# Designing a nanobody against a phage tail assembly chaperone

The target is the phage tail assembly chaperone protein (TAC) from Lactobacillales.

Target sequence: MMSNIFNNTLKSFKSDITGEERDYKVNNAVWIYMDSLFGMNQTEFDKELQNGSNAAMAKFTTSVMKANGLDVTYEEVMENTTPKSVVKFYNDFFDIAFQADLKEAAKKAKAALATRKAR

Starting nanobody, numbered sequentially along the chain: QVQLVESGGGLAQAGGSLRLSCAASGRTSILLLMAWFRQPPGKEREFVAAGQVLTGSTYYADSVKGRFTISRDNAKNTVYLQMNSLKPEDTAVYYCAASKEKYGVSPSKYDYWGQGTQVTVSS

Every structure and effect described here is computed rather than measured.

## Design 1: Q52N, K100E, K102S

Binder Q52 grazes target Y90, N91 and F94, and the K100 backbone hydrogen-bonds to target Q50. Binder K102 lies against target W31, F45, Y90 and F94, with a hydrogen bond to Q42 and a salt bridge to D46. Do these mutations improve affinity?

Prediction: Yes, affinity improves, and all three are carried forward.

N52 and S102 hydrogen-bond to target Y90, and S102 also bonds to target D46 through both side chain and backbone. E100 keeps the backbone bond to target Q50, and binder I30 adds another. Short polar side chains may fit better here, but no single mutation can take the credit.

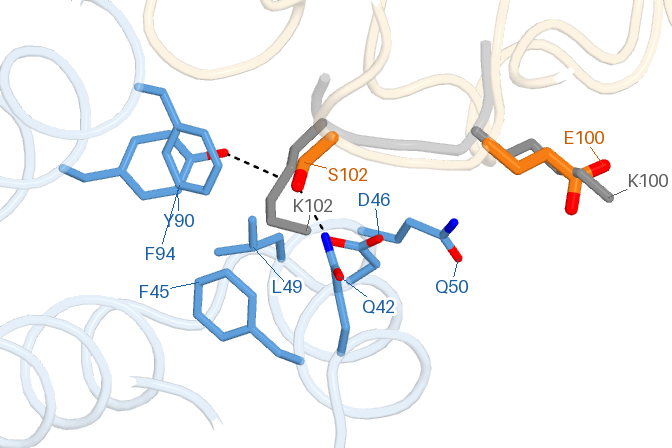
K102S and K100E near target D46, Q50 and Y90, with old side chains gray, new ones orange and target residues blue. Only one of the repeated predictions is pictured each time, with dashes for its possible hydrogen bonds; the text goes by what most predictions agree on, which may be fewer bonds.

## Design 2: V105L

Binder V105, in CDR3, rests against target F98, D101 and L102. Does binding go down with the longer leucine?

Prediction: Yes, it goes down sharply.

Leucine touches the same residues, so the contacts do not explain the loss.

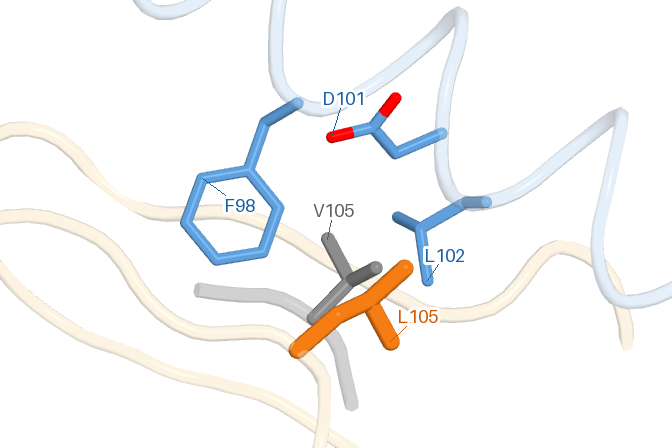
V105L beside target F98, D101 and L102.

## Design 3: I30L, S102D

Binder I30 makes a backbone hydrogen bond to target Q50, while S102 bonds to target D46 and Y90. Is this pair harmful or helpful?

Prediction: Very harmful, apparently.

No reliable binding arrangement emerges. Aspartate beside target D46 could cause charge repulsion, though I30L may also contribute.

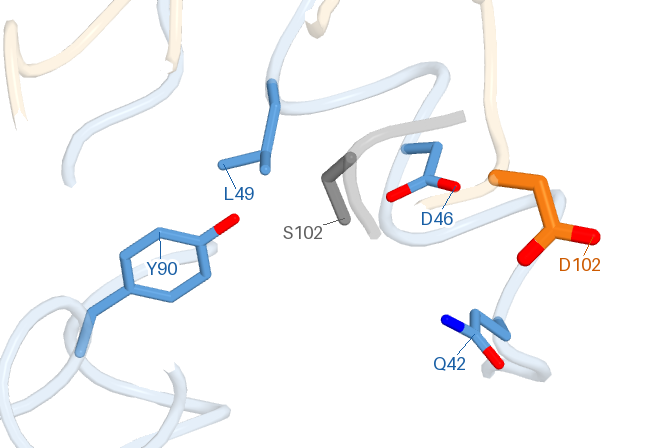
S102D overlaid on the earlier pose, near target D46 and Y90.

## Design 4: S57E, S102V, Y103R

Binder S57 touches target N91 and hydrogen-bonds to D95, and binder S102 bonds to target D46 and Y90. Binder Y103 lies against target F94 and F98, bonding to D101 and the A97 backbone. Is this variant affinity-enhancing, affinity-reducing or neutral?

Prediction: Strongly affinity-reducing.

Its placement is uncertain. Each mutation is a plausible cause: glutamate brings negative charge toward target D95, valine lacks serine's hydroxyl, and arginine replaces a ring on an aromatic patch.

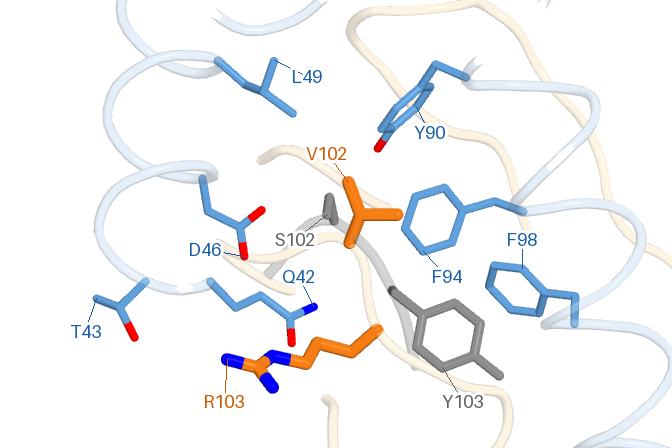
Y103R and S102V overlaid on the earlier pose, near target D46, F94 and F98.

## Design 5: S57N

Binder S57, in CDR2, touches target N91 and hydrogen-bonds to D95. Is an asparagine variant expected to keep, gain or lose binding?

Prediction: It is likely to gain binding, and S57N is carried forward.

The partners are unchanged. The amide may reach target D95 at a better angle, but the contacts alone do not show why it helps.

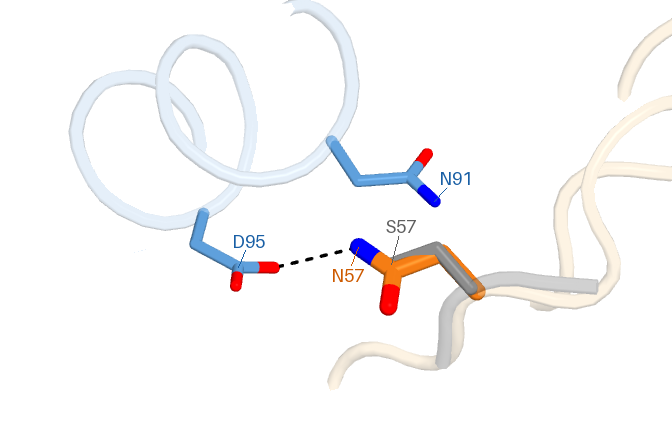
S57N beside target N91 and D95.

## Design 6: L33Y, N52Y, L54A

Binder L33 touches target F98, N52 hydrogen-bonds to target Y90, and L54 rests on target L49. Relative to the best design so far, would these mutations raise or lower binding?

Prediction: Lower it greatly, most likely.

The nanobody finds no convincing position. The tyrosines may crowd the interface, while alanine offers less hydrophobic surface.

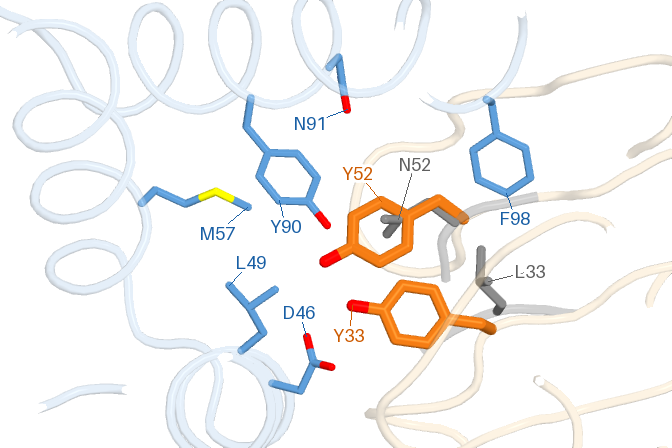
N52Y and L33Y overlaid on the earlier pose, near target Y90, N91 and F98.

## Design 7: L32K, N52R, L54N

Binder L32 contacts target D46, L49 and Q50, L54 also meets target L49, and N52 bonds to target Y90. Does this set improve affinity?

Prediction: No, affinity drops steeply.

The complex is poorly defined. Replacing both leucines beside target L49 with polar residues may cost hydrophobic contact, and arginine may be too long for position 52.

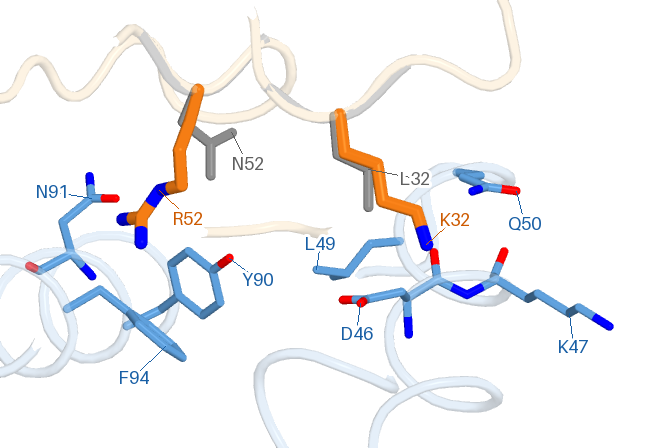
L32K and N52R overlaid on the earlier pose, near target D46, L49 and Y90.

## Design 8: Y59L, G104P, Y110V

Binder Y59 lies against target F98, which binder G104 only brushes. Binder Y110 has no lasting target contact. Does binding go down after these mutations?

Prediction: Yes, by a wide margin.

No trustworthy pose results. Losing the ring at 59 could matter, as could proline constraining CDR3.

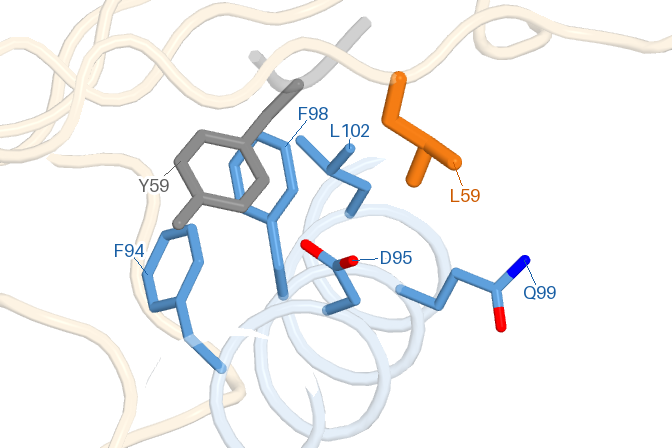
Y59L near target D95, F98 and L102.

## Design 9: N52Q

Binder N52 hydrogen-bonds to target Y90. Is restoring the starting glutamine harmful or helpful?

Prediction: Very harmful, apparently.

Glutamine also bonds to target Y90, so a lost bond is not the explanation. Its extra methylene may fit less comfortably. This isolated reversal suggests that Q52N contributes to the gain in design 1.

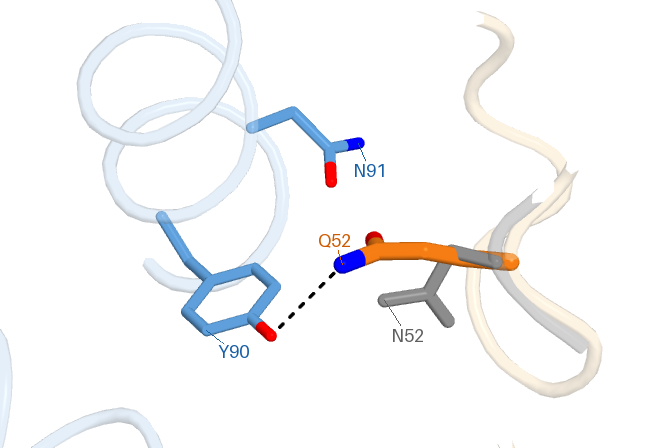
N52Q beside target Y90 and N91.

## Design 10: T55L, Y59M, E101K

Binder T55 sits against target V87, Y90 and N91, hydrogen-bonding to N91. Binder Y59 touches target F98, and binder E101 skims target D46. Is this variant affinity-enhancing, affinity-reducing or neutral?

Prediction: Strongly affinity-reducing.

L55 additionally reaches target M57, M59 adds target D95 and Q99, and K101 stays marginal. However, the bond from position 55 to target N91 disappears, as does that from binder N52 to target Y90. The wider contact may not repay those losses.

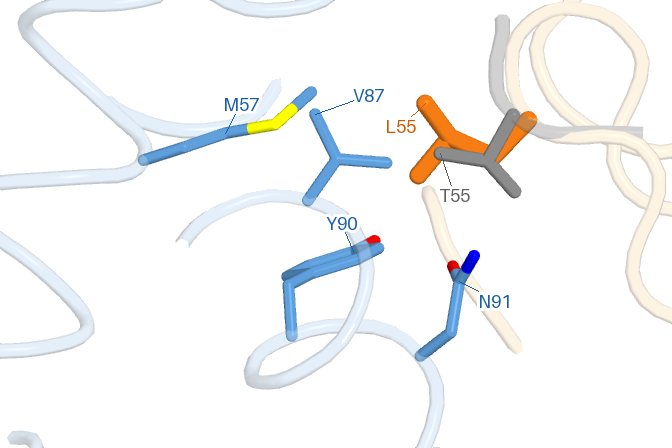
T55L among target M57, V87, Y90 and N91.

## Design 11: V105L

Binder V105 still contacts target F98, D101 and L102, but the nanobody now carries N57. Is leucine expected to keep, gain or lose binding here?

Prediction: It is likely to keep about the same binding, and valine stays.

L105 and binder F47 lose touch with target L102, binder L33 leaves target F98, and binder I30 loses its bond to target Q50. Binder Y103 gains a bond to the target F98 backbone, while binder E101 approaches the like-charged target D46. The contrast with design 2 suggests that leucine's effect depends on its surroundings.

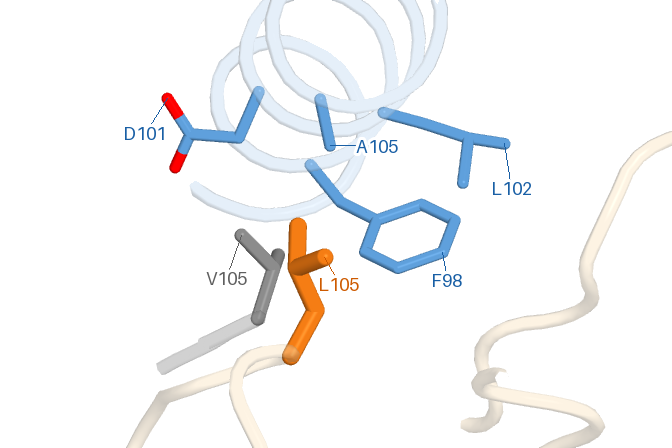
V105L near target F98, D101, L102 and A105.

## Design 12: T55Y

Binder T55 nestles against target V87, Y90 and N91 and hydrogen-bonds to N91. Would tyrosine raise or lower binding relative to the best design so far?

Prediction: Lower it greatly, most likely.

Y55 touches only target M57 and V87, and binder N52 again loses its bond to target Y90. As with leucine, extra bulk seems to disrupt the neighboring hydrogen bonds.

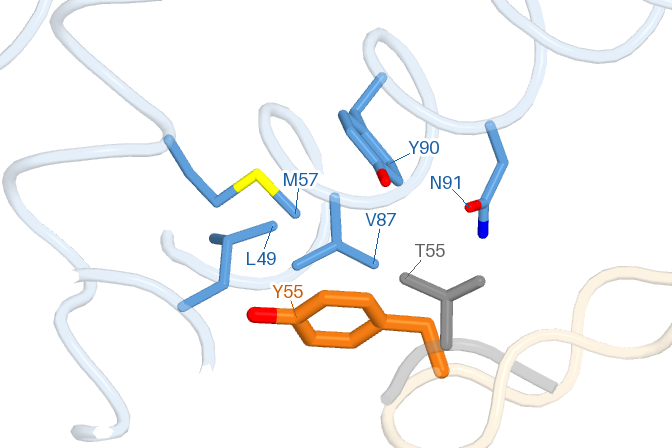
T55Y near target M57, V87, Y90 and N91.

## Design 13: Y59K, S102I, Y103F

Binder Y59 touches target F98, and S102 bonds to target D46. Binder Y103 covers target F94 and F98 and bonds to A97 and D101. Do these mutations improve affinity?

Prediction: No, affinity falls heavily.

The binding mode is unresolved. All three mutations remove a hydroxyl, and the losses at 102 and 103 probably cost hydrogen bonds.

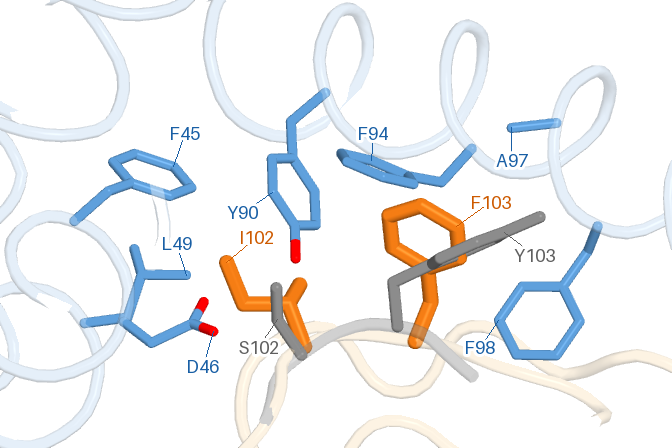
Y103F and S102I overlaid on the earlier pose, near target D46, F94 and F98.

## Design 14: I30F, G104I

Binder I30 bonds to target Q50 through its backbone, and G104 lightly touches target F98. Does binding go down with these larger residues?

Prediction: Yes, it goes far down.

No dependable complex forms. As in design 8, replacing G104 may disturb the shape of CDR3, but neither design changes it alone.

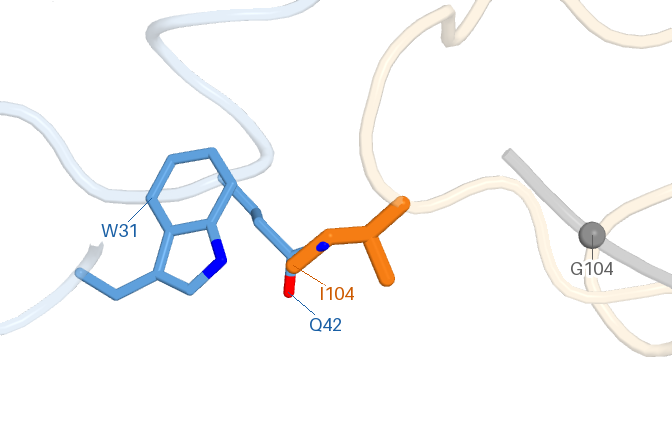
G104I overlaid on the earlier pose, near target W31 and Q42.

## Design 15: S102G

Binder S102 hydrogen-bonds to target D46 through its side chain and backbone. Is glycine harmful or helpful?

Prediction: Very harmful, apparently.

This single mutation leaves the pose uncertain. Glycine cannot crowd the site, so the likely causes are the missing hydroxyl and a looser loop.

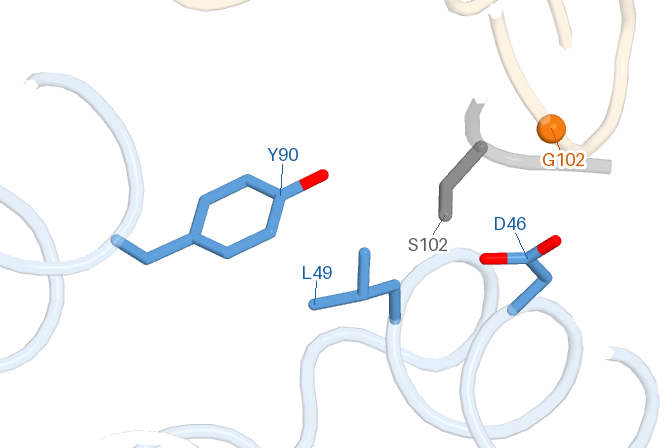
S102G near target D46, L49 and Y90.

## Design 16: N57R

Binder N57 touches target N91 and hydrogen-bonds to D95. Is the arginine variant affinity-enhancing, affinity-reducing or neutral?

Prediction: Strongly affinity-reducing.

R57 forms a salt bridge with target D95 but no longer rests against N91. Compact side chains such as serine and asparagine seem to suit this spot better, despite arginine's complementary charge.

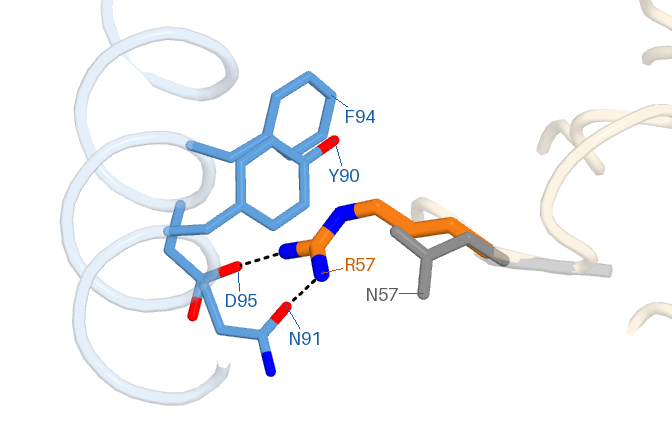
N57R near target N91 and D95, with the old binder overlaid on the new pose.

## Design 17: E100W, S102L

The backbone of binder E100 bonds to target Q50, and S102 bonds to target D46. Is this variant expected to keep, gain or lose binding?

Prediction: It is likely to lose much of its binding.

No credible pose appears. Like valine and isoleucine, leucine offers target D46 no side-chain hydrogen bond, and tryptophan's bulk may add to the problem.

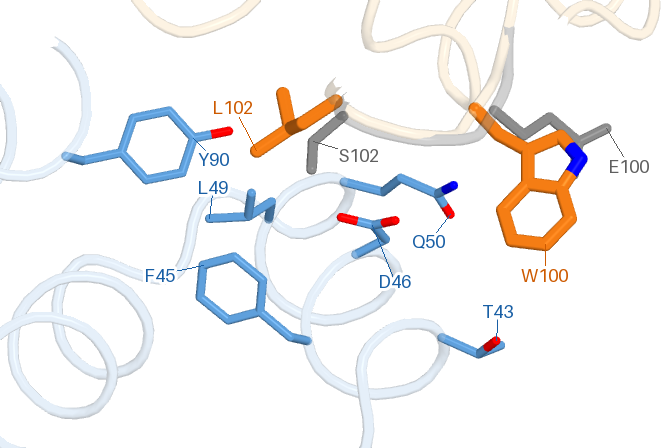
S102L and E100W overlaid on the earlier pose, near target D46, Q50 and Y90.

## Design 18: E101G, V105L

Binder E101 sits at the fringe of target D46, and V105 contacts target F98, D101 and L102. Would this pair raise or lower binding relative to the best design so far?

Prediction: Raise it, most likely, and both mutations are kept.

The pose shifts. L105 retains valine's partners, and the G101 backbone bonds to target Y90. Binder N52 now bonds to target N91, while binder Y59 bonds to target D95 and reaches Q99. Binder I30 releases target Q50, and binder L32 leaves target D46 and L49.

Leucine alone gives no predicted gain, so glycine may enable the shift by adding flexibility and removing a negative charge near target D46. E101G is never tried alone, however.

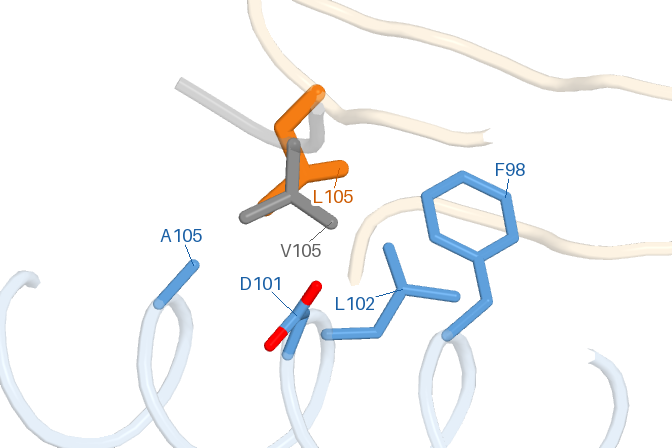
V105L near target F98, D101, L102 and A105.

## The final design

Design 18 is the best overall, with a confidently modelled interface and far better predicted binding than the start. It carries Q52N, S57N, K100E, E101G, K102S and V105L.

Final sequence: QVQLVESGGGLAQAGGSLRLSCAASGRTSILLLMAWFRQPPGKEREFVAAGNVLTGNTYYADSVKGRFTISRDNAKNTVYLQMNSLKPEDTAVYYCAASEGSYGLSPSKYDYWGQGTQVTVSS

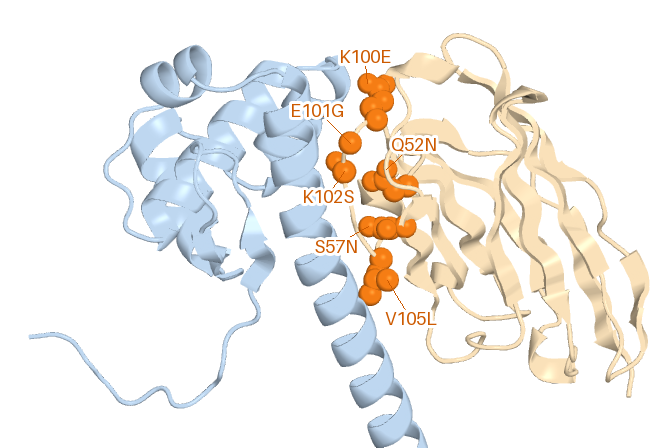
The final complex, with the target pale blue, the binder pale orange and side chains that differ from the start as orange spheres.

## What this target wants from a binder

The predictions favor compact polar residues opposite target D46, N91 and D95. Binder S102 bonds to target D46, which also forms a salt bridge with binder K109. In CDR2, binder N52 and T55 meet target N91, and binder N57 bonds to target D95. Binder E100 and D111 contact target Q50.

They also favor aromatic and aliphatic side chains across target Y90, F94, F98 and L102, supplied by binder L32, F47, Y59, Y103 and L105. Both tyrosines add hydrogen bonds, and leucine at 105 comes out ahead only alongside G101.

The predictions argue against longer or bulkier residues than N52, T55 and N57, and against glycine in place of S102. Acidic or hydrophobic residues at binder position 102 and replacements for Y59, Y103 or G104 also look risky, though that evidence comes only from combined mutations.